Client: The target is a nucleotidyltransferase domain-containing protein from Planctomycetota: MVSFDKSVLNKCKAAVKEIVPEAEIYLFGSRARGEAQEFSDYDILIIVDQNADLKLSEKILDQIYPIELETEAMISFVVQNRKEWESPLSRAMPFHKNIKREGIRI

The starting binder is a nanobody: EVKLVESGGGLVQPGGSLRLSCAASGSIYPLHYMGWYRQTPGKQRDLVADISIHGDTNYGDSVKGRFTISRDNTKNTVYLQMNSLKPEDTAVYYCYGLSQVGTYYWGQGTQVTVSS

In silico complex, binder last:
């Protein structure tokens, strides 16, 4: 069971796609699991086909911040390169396993 | 450069308690996830616990109810309170962190030994 506002997610998706049109985006964490409290964060995984570095992260943050102000939602994200996401190391980690089990593609 | 430094390991009797700490340094934002894996010789690493930057926790089945993970984002530090320790908890405990750009960092490990 999930506990999230689709309007917030749609705004996040649009904002991320403005910067990375081919990004693959997942909601994860307590809202994806249906365990969220009223003030729980929206946790977003952004998978990209380019290098995931601080410059890209800052561009995404600049687009996410206005959404937080508008909606009063707390939004957190991780941006990761697809090859790193699919690597044996990543696939063994709880972060990856949890998203594969409970993540919601948006 | 991000570095993870563990402390708090040691020798303890069954039923005892230990508190592990792991501080991240390197002038970056708080890590999105911090947590602990443990390694017993000859076995795969087992998840002990992790905690998101927002306080969402995940525990391994074998430690649920006995271990508590917490973090202090202002110090970029994660803590593991280990209660009701069993000989089966004997392992090297590795701190790890996941950054906002998807990079994993690992500590060098701290030995926990539970022996009567």
């Amino acid at each position: 069971m999930v506990s999230f506002d689709k309007s917030v997610l749609n705004k996040c998706k649009a904002a991320v796609k403005e910067i990375v049109p081919e990004a693959e985006i997942y909601l994860f964490g307590s809202r994806a699991r249906g365990e969220a409290q009223e003030f729980s964060d929206y946790d977003i995984l952004i998978i990209v086909d380019q290098n995931a570095d601080l410059k890209l992260s800052e561009k995404i943050l600049d687009q996410i911040y206005p959404i937080e102000l508008e909606t009063e939602a707390m939004i957190s994200f991780v941006v990761q390169n697809r090859k790193e996401w699919e690597s044996p190391l990543s696939r063994a980690m709880p972060f990856h396993k949890n998203i594969k089990r409970e993540g919601i593609r948006i | 450069e991000v570095k993870l430094v563990e402390s708090g390991g040691g020798l303890v009797q069954p039923g005892g308690s230990l508190r592990l700490s792991c501080a991240a340094s390197g002038s970056i934002y708080p890590l999105h996830y911090m947590g602990w894996y443990r390694q017993t010789p000859g076995k795969q690493r087992d998840l002990v616990a992790d905690i998101s930057i927002h306080g969402d926790t995940n525990y391994g089945d074998s430690v649920k109810g006995r271990f508590t993970i917490s973090r202090d984002n202002t110090k970029n530090t994660v803590y593991l309170q280990m209660n009701s320790l069993k000989p089966e908890d004997t392992a090297v405990y590795y701190c790890y962190g996941l950054s906002q750009v998807g990079t994993y960092y690992w500590g060098q490990g701290t030995q926990v030994t539970v022996s009567s």

With each chain numbered sequentially, rather than by an antibody scheme, how does it sit?

Consultant: The binder's CDR3 runs along a target strand, with Q100 and G102 hydrogen bonding to its backbone, while V101 rests on target A52, D53 and L54. Binder Y37, Y96, Y104 and W106 surround target M93. In CDR1, H32 meets the same strand and Y33 lies against target F28 and F95. All structures and binding outcomes here are computed, not measured.

Client: Is D50->V/Q100->R beneficial, detrimental or neutral?

Consultant: Detrimental, by prediction, so the starting design remains the parent, our best so far. Binder Q100 hydrogen bonds to target S57 and the F77 backbone; arginine only leans on them, though the backbone bond to target V79 survives. Valine gives up a faint touch on target P94. Binder D56 gains a bond to the target backbone while H32 loses one. The missing glutamine bonds may explain the decline.

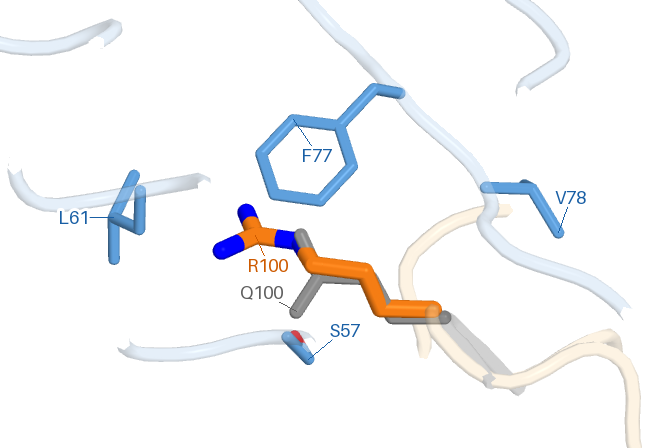
Q100->R, with the old side chain gray, the new one orange, and target S57, L61, F77 and V78 blue. Here and below, any dashes link polar atoms that lie close in one sampled model; the text goes by what most predictions agree on, which may be fewer bonds.

Client: What happens to binding with S99->V/Y104->F?

Consultant: It is predicted to deteriorate sharply. In the parent, S99 grazes target V78 and Y104 lies against target M93. The mutant cannot be placed reliably, so contacts cannot tell us which replacement is responsible.

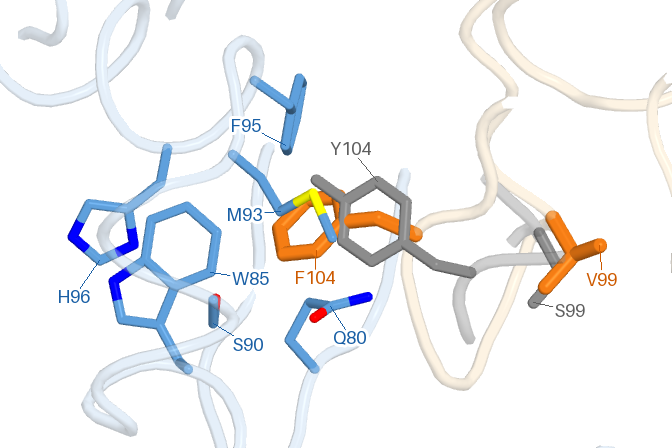
S99->V/Y104->F, shown with target Q80, W85, S90, M93, F95 and H96.

Client: Does I53->W/Y104->S weaken or strengthen the grip?

Consultant: Weakens it, in the model. Tryptophan loses isoleucine's marginal contact with target S76, and serine hardly reaches target M93. Removing an aromatic ring from around that methionine is a plausible cost.

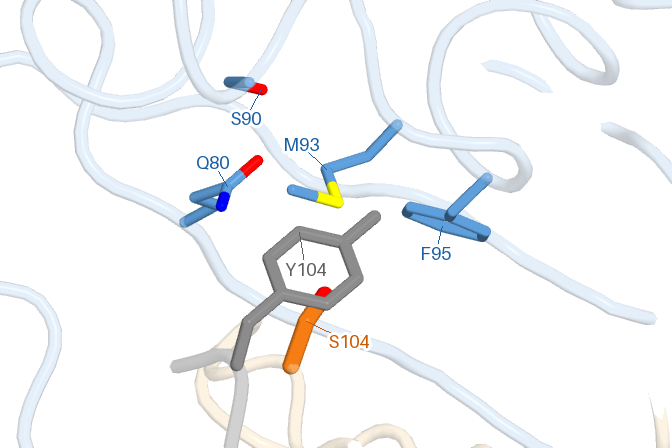
Y104->S, shown with target Q80, S90, M93 and F95.

Client: Which label fits Q100->R/V101->Y?

Consultant: Strongly detrimental, as computed. Arginine again forfeits the hydrogen bonds to target S57 and F77. Tyrosine keeps target D53 and L54 but leaves A52, and binder Y29 gains contact with target L54. The contacts do not explain why this falls further than the earlier arginine mutant.

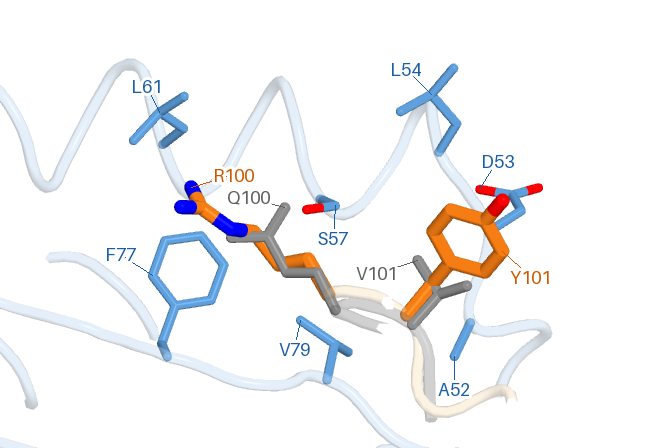
Q100->R/V101->Y, shown with target A52, D53, L54, S57 and F77.

Client: How does binding respond to H54->R/Y96->S?

Consultant: It is expected to deteriorate. Binder H54 lies against target D41 and S76. Arginine keeps D41, reaches target M74, and adds a salt bridge to E68 and a bond to the I75 backbone. Serine, however, abandons target M93, which may outweigh those gains.

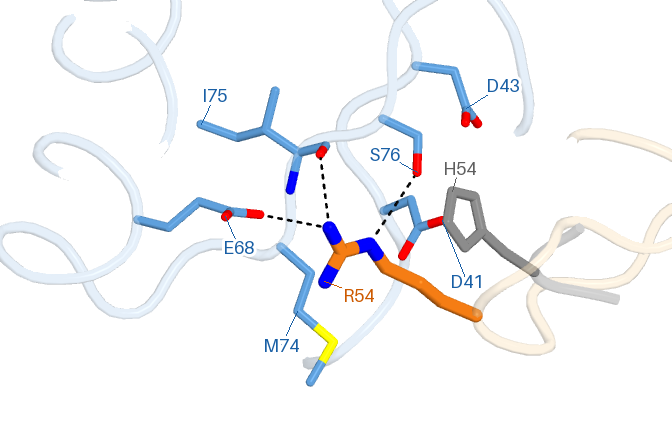
H54->R, shown with target D41, E68, M74, I75 and S76.

Client: Does Y33->W/S99->M tighten or loosen the hold?

Consultant: Loosens it greatly, by prediction. Tryptophan retains target F95 but loses F28, and methionine only brushes target L54 and V78. Binder H32 loses its bond to target F77, and binder V101 leaves target A52. The added bulk may shift both loops.

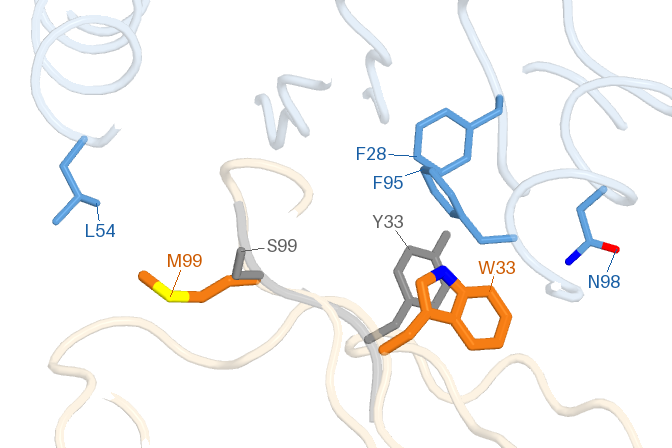
Y33->W/S99->M, shown with target F28, L54, F95 and N98.

Client: How would you classify Y33->F/D50->Q?

Consultant: Beneficial in the model, and this mutant becomes the parent. Phenylalanine holds target F28 and F95 without the hydroxyl, while the longer, uncharged glutamine settles against target P94, which aspartate only grazes. Binder Y29 reaches target L54, although binder H32 loses its bonds to target S76 and F77. Less polar side chains seem to suit this hydrophobic patch, but neither replacement can be credited alone.

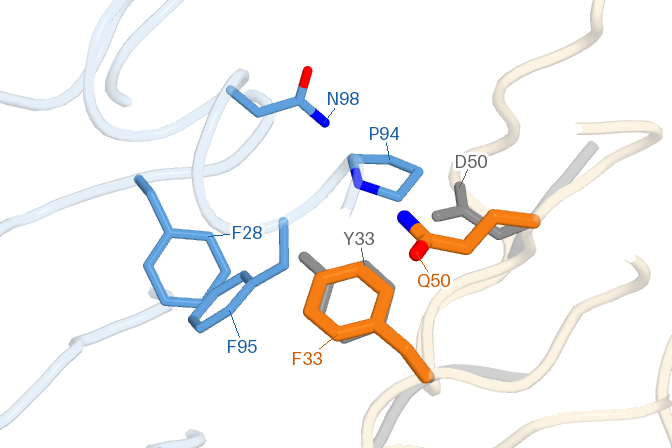
Y33->F/D50->Q, shown with target F28, P94, F95 and N98.

Client: What happens when the binder carries Y29->T/V101->H?

Consultant: Predicted binding deteriorates. Threonine loses target L54, and histidine keeps only target D53 of valine's partners. Binder Q100 also loses its bond to target S57. Both replacements withdraw from the same leucine, suggesting that covering it matters.

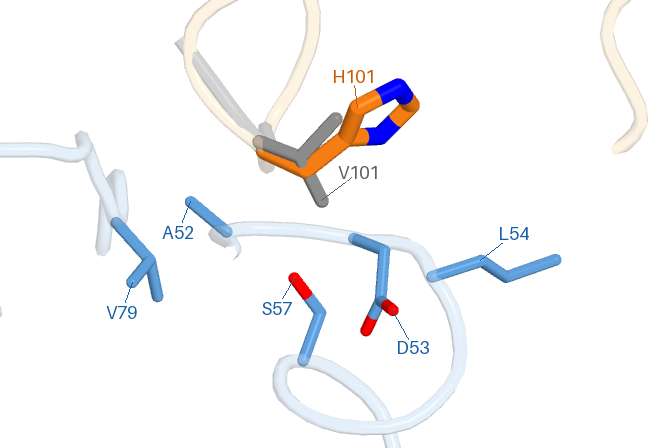
V101->H, shown with target A52, D53, L54, S57 and V79.

Client: Is the grip weaker or stronger with N58->D/V101->Y?

Consultant: Stronger, as computed, so both replacements carry forward. Aspartate preserves asparagine's hydrogen bond to target N98. Tyrosine leaves target A52 but covers D53 and L54, and binder Q100 now rests on target S57 without bonding to it. The same tyrosine fares badly alongside Q100->R, so either its effect depends on its neighbours or the aspartate supplies the gain.

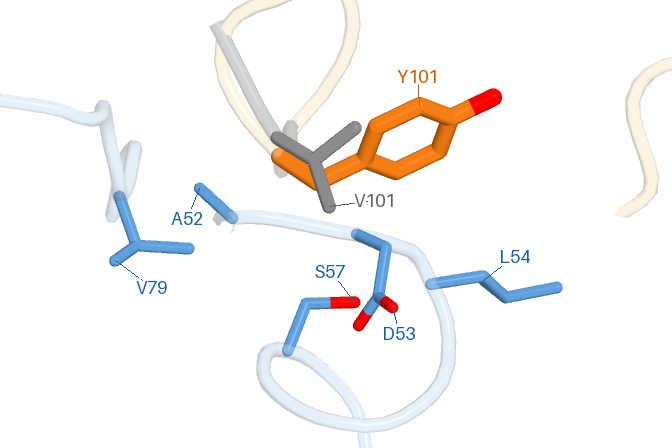
V101->Y, shown with target A52, D53, L54, S57 and V79.

Client: Choose a label for Y29->L/Y101->D.

Consultant: Strongly detrimental, by prediction. The parent's Y29 touches target L54 and hydrogen bonds to target E58; leucine does neither. Aspartate also leaves L54 and puts a negative charge beside target D53, which probably repels it. Binder Q100 trades its contact with target S57 for a bond to the F77 backbone.

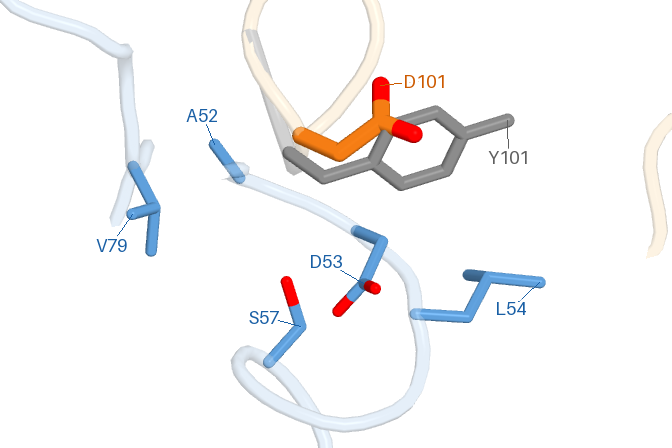
Y101->D, shown with target A52, D53, L54, S57 and V79.

Client: What does D58->E/Y96->W do to binding?

Consultant: Modelled binding declines. Glutamate still bonds to target N98 and tryptophan still meets target M93, but the parent's hydrogen bond from Y37 to the backbone of target A92 disappears. The larger side chains may disturb the fit nearby.

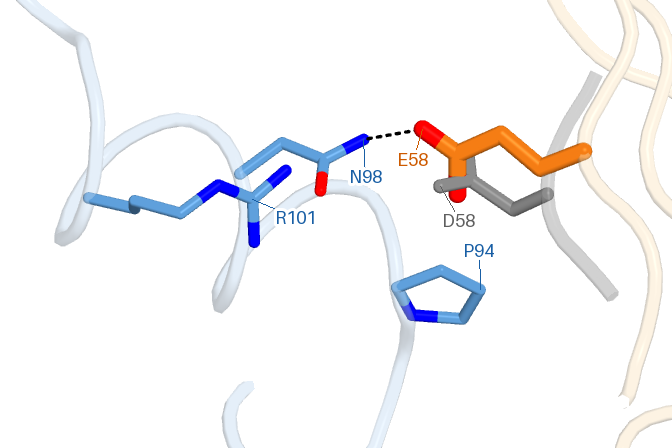
D58->E, shown with target P94, N98 and R101.

Client: Does D56->P/Y101->H strengthen or weaken the grip?

Consultant: Weakens it greatly, in the prediction. The parent's D56 forms a salt bridge with target R33, and its Y101 covers target D53 and L54. Proline cannot make that bridge and restricts the backbone, but with no dependable placement for this mutant, the cause is conjecture.

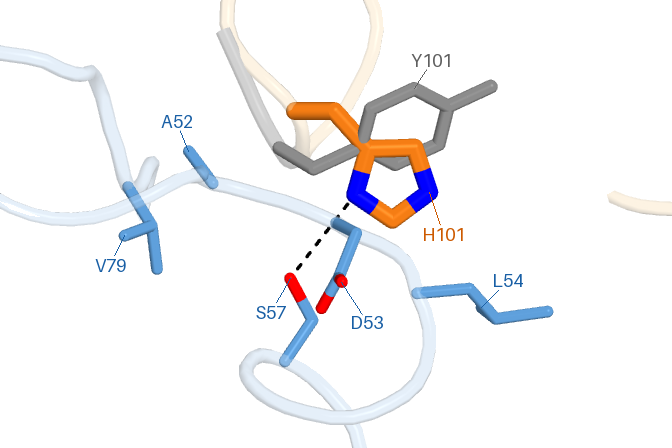
Y101->H, shown with target A52, D53, L54, S57 and V79.

Client: Is Q50->D/Y101->V beneficial, detrimental or neutral?

Consultant: Predicted to be strongly detrimental. Restoring these starting residues recovers valine's contact with target A52 and binder Q100's bond to target S57. Yet aspartate scarcely reaches target P94, and binder Y37 loses its bond to target A92. This supports keeping Q50 and Y101 as a pair, without separating their contributions.

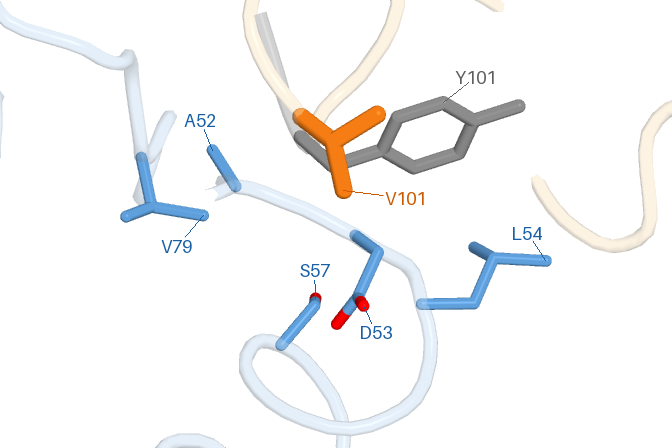
Y101->V, shown with target A52, D53, L54, S57 and V79.

Client: What happens to binding with H32->L/S99->G?

Consultant: It is expected to deteriorate sharply. The parent's H32 rests on target V78, which its S99 skims. The mutant has no trustworthy bound arrangement. Losing a ring and making CDR3 more flexible are possible causes, but there are no contacts to confirm either.

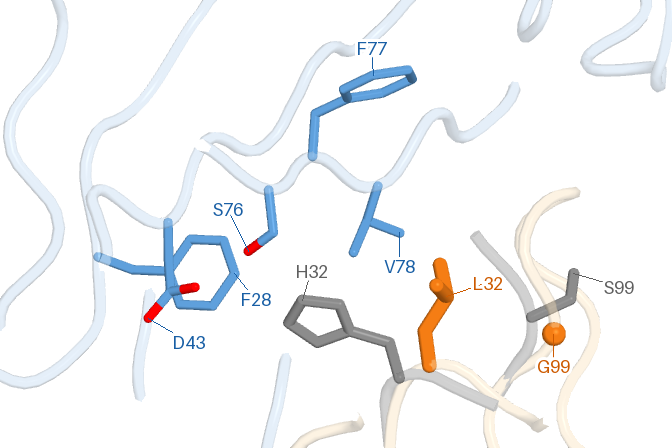
H32->L/S99->G, shown with target F28, D43, S76, F77 and V78.

Client: Does F33->W/Y96->V loosen or tighten the hold?

Consultant: Loosens it greatly, as modelled, and again the binder's position is uncertain. In the parent, F33 meets target F28 and F95, and Y96 meets target M93. Earlier mutants with tryptophan at binder position 33 or a small residue at 96 also fall behind, so both are suspect.

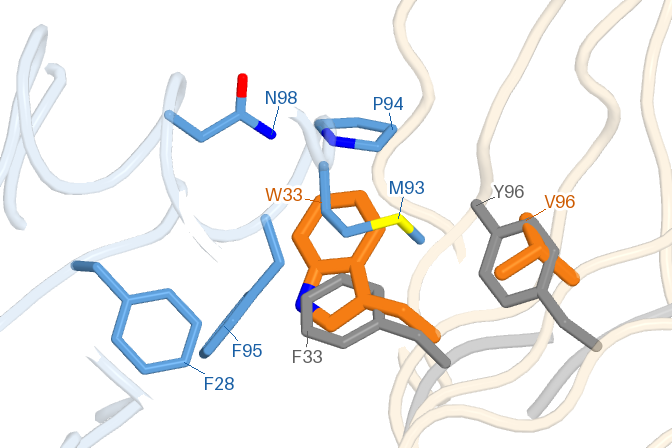
F33->W/Y96->V, shown with target F28, M93, P94, F95 and N98.

Client: Which label fits H32->F/S99->L?

Consultant: Beneficial, by prediction, making this the parent. Phenylalanine keeps target V78 and takes over target F28 from binder F33, while leucine, like serine, only skims V78. Binder D58 gains target P94, binder Y101 replaces Q100 against target S57, and Q100 bonds to the target F77 backbone. Binder G102 loses its bond to target V79. A nonpolar ring plausibly suits this hydrophobic spot, though leucine may contribute by shaping the loop.

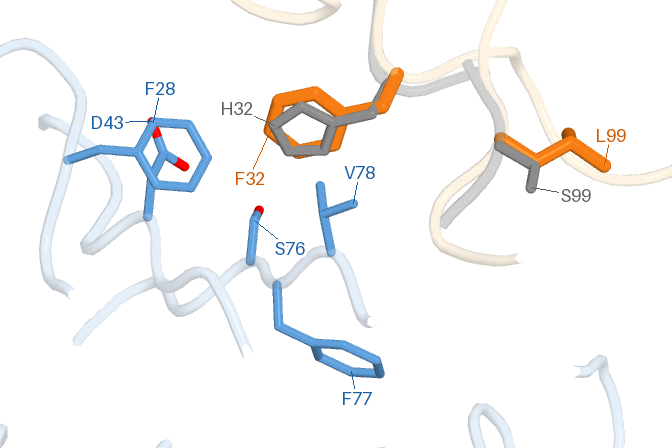
H32->F/S99->L, shown with target F28, D43, S76, F77 and V78.

Client: How does binding respond to F33->L/Y96->F?

Consultant: Computed binding deteriorates sharply. Leucine still meets target F95, and phenylalanine target M93. Binder F32, H54 and Y101 even gain interactions with target F95, D41 and A52, respectively. However, binder D56 loses its salt bridge to target R33. That may contribute, but the contacts do not fully explain so large a drop.

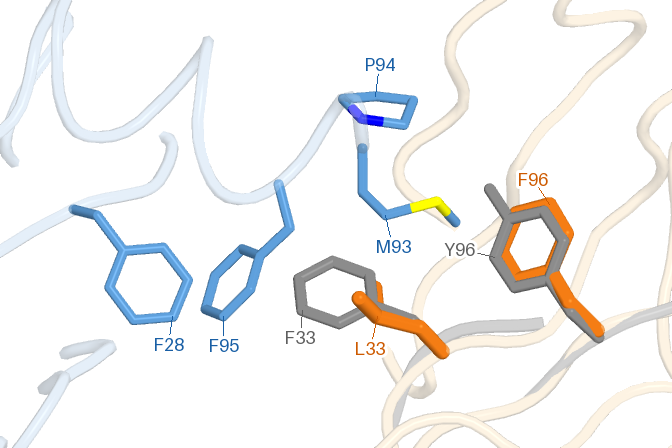
F33->L/Y96->F, shown with target F28, M93, P94 and F95.

Client: Which design is best overall?

Consultant: The one carrying H32->F/Y33->F/D50->Q/N58->D/S99->L/V101->Y, which has a confidently modelled interface and is predicted to bind far better than the start: EVKLVESGGGLVQPGGSLRLSCAASGSIYPLFFMGWYRQTPGKQRDLVAQISIHGDTDYGDSVKGRFTISRDNTKNTVYLQMNSLKPEDTAVYYCYGLLQYGTYYWGQGTQVTVSS

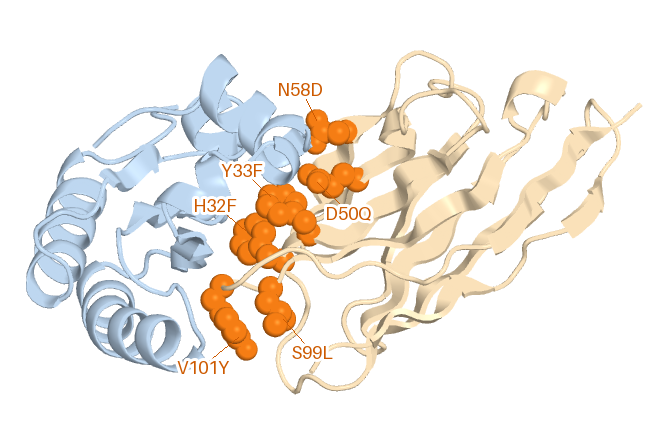
The whole final complex, with the target pale blue, the binder pale orange, and side chains that differ from the start as orange spheres.

Client: What does this target want from a binder?

Consultant: The predictions favor aromatic cover over its hydrophobic patches, although paired replacements leave individual preferences inferred. Binder F32 and F33 cover target F28, V78 and F95. Binder Y37, Y96, Y104 and W106 enclose target M93, and binder Y29 and Y101 share target L54.

Around those patches, they favor well-placed polar side chains: binder Q100 bonding to the target strand, neutral Q50 against target P94, D58 bonding to target N98, and D56 pairing with target R33. Leucine is accommodated at binder position 99, with little direct contact.

They disfavor binders with arginine at 100, histidine or aspartate at 101, tryptophan or leucine at 33, proline at 56, or the tested substitutes for tyrosine at 29, 96 and 104. Extra bulk or a new salt bridge is not enough: the favored designs keep the hydrophobic patches covered while holding on to the strand.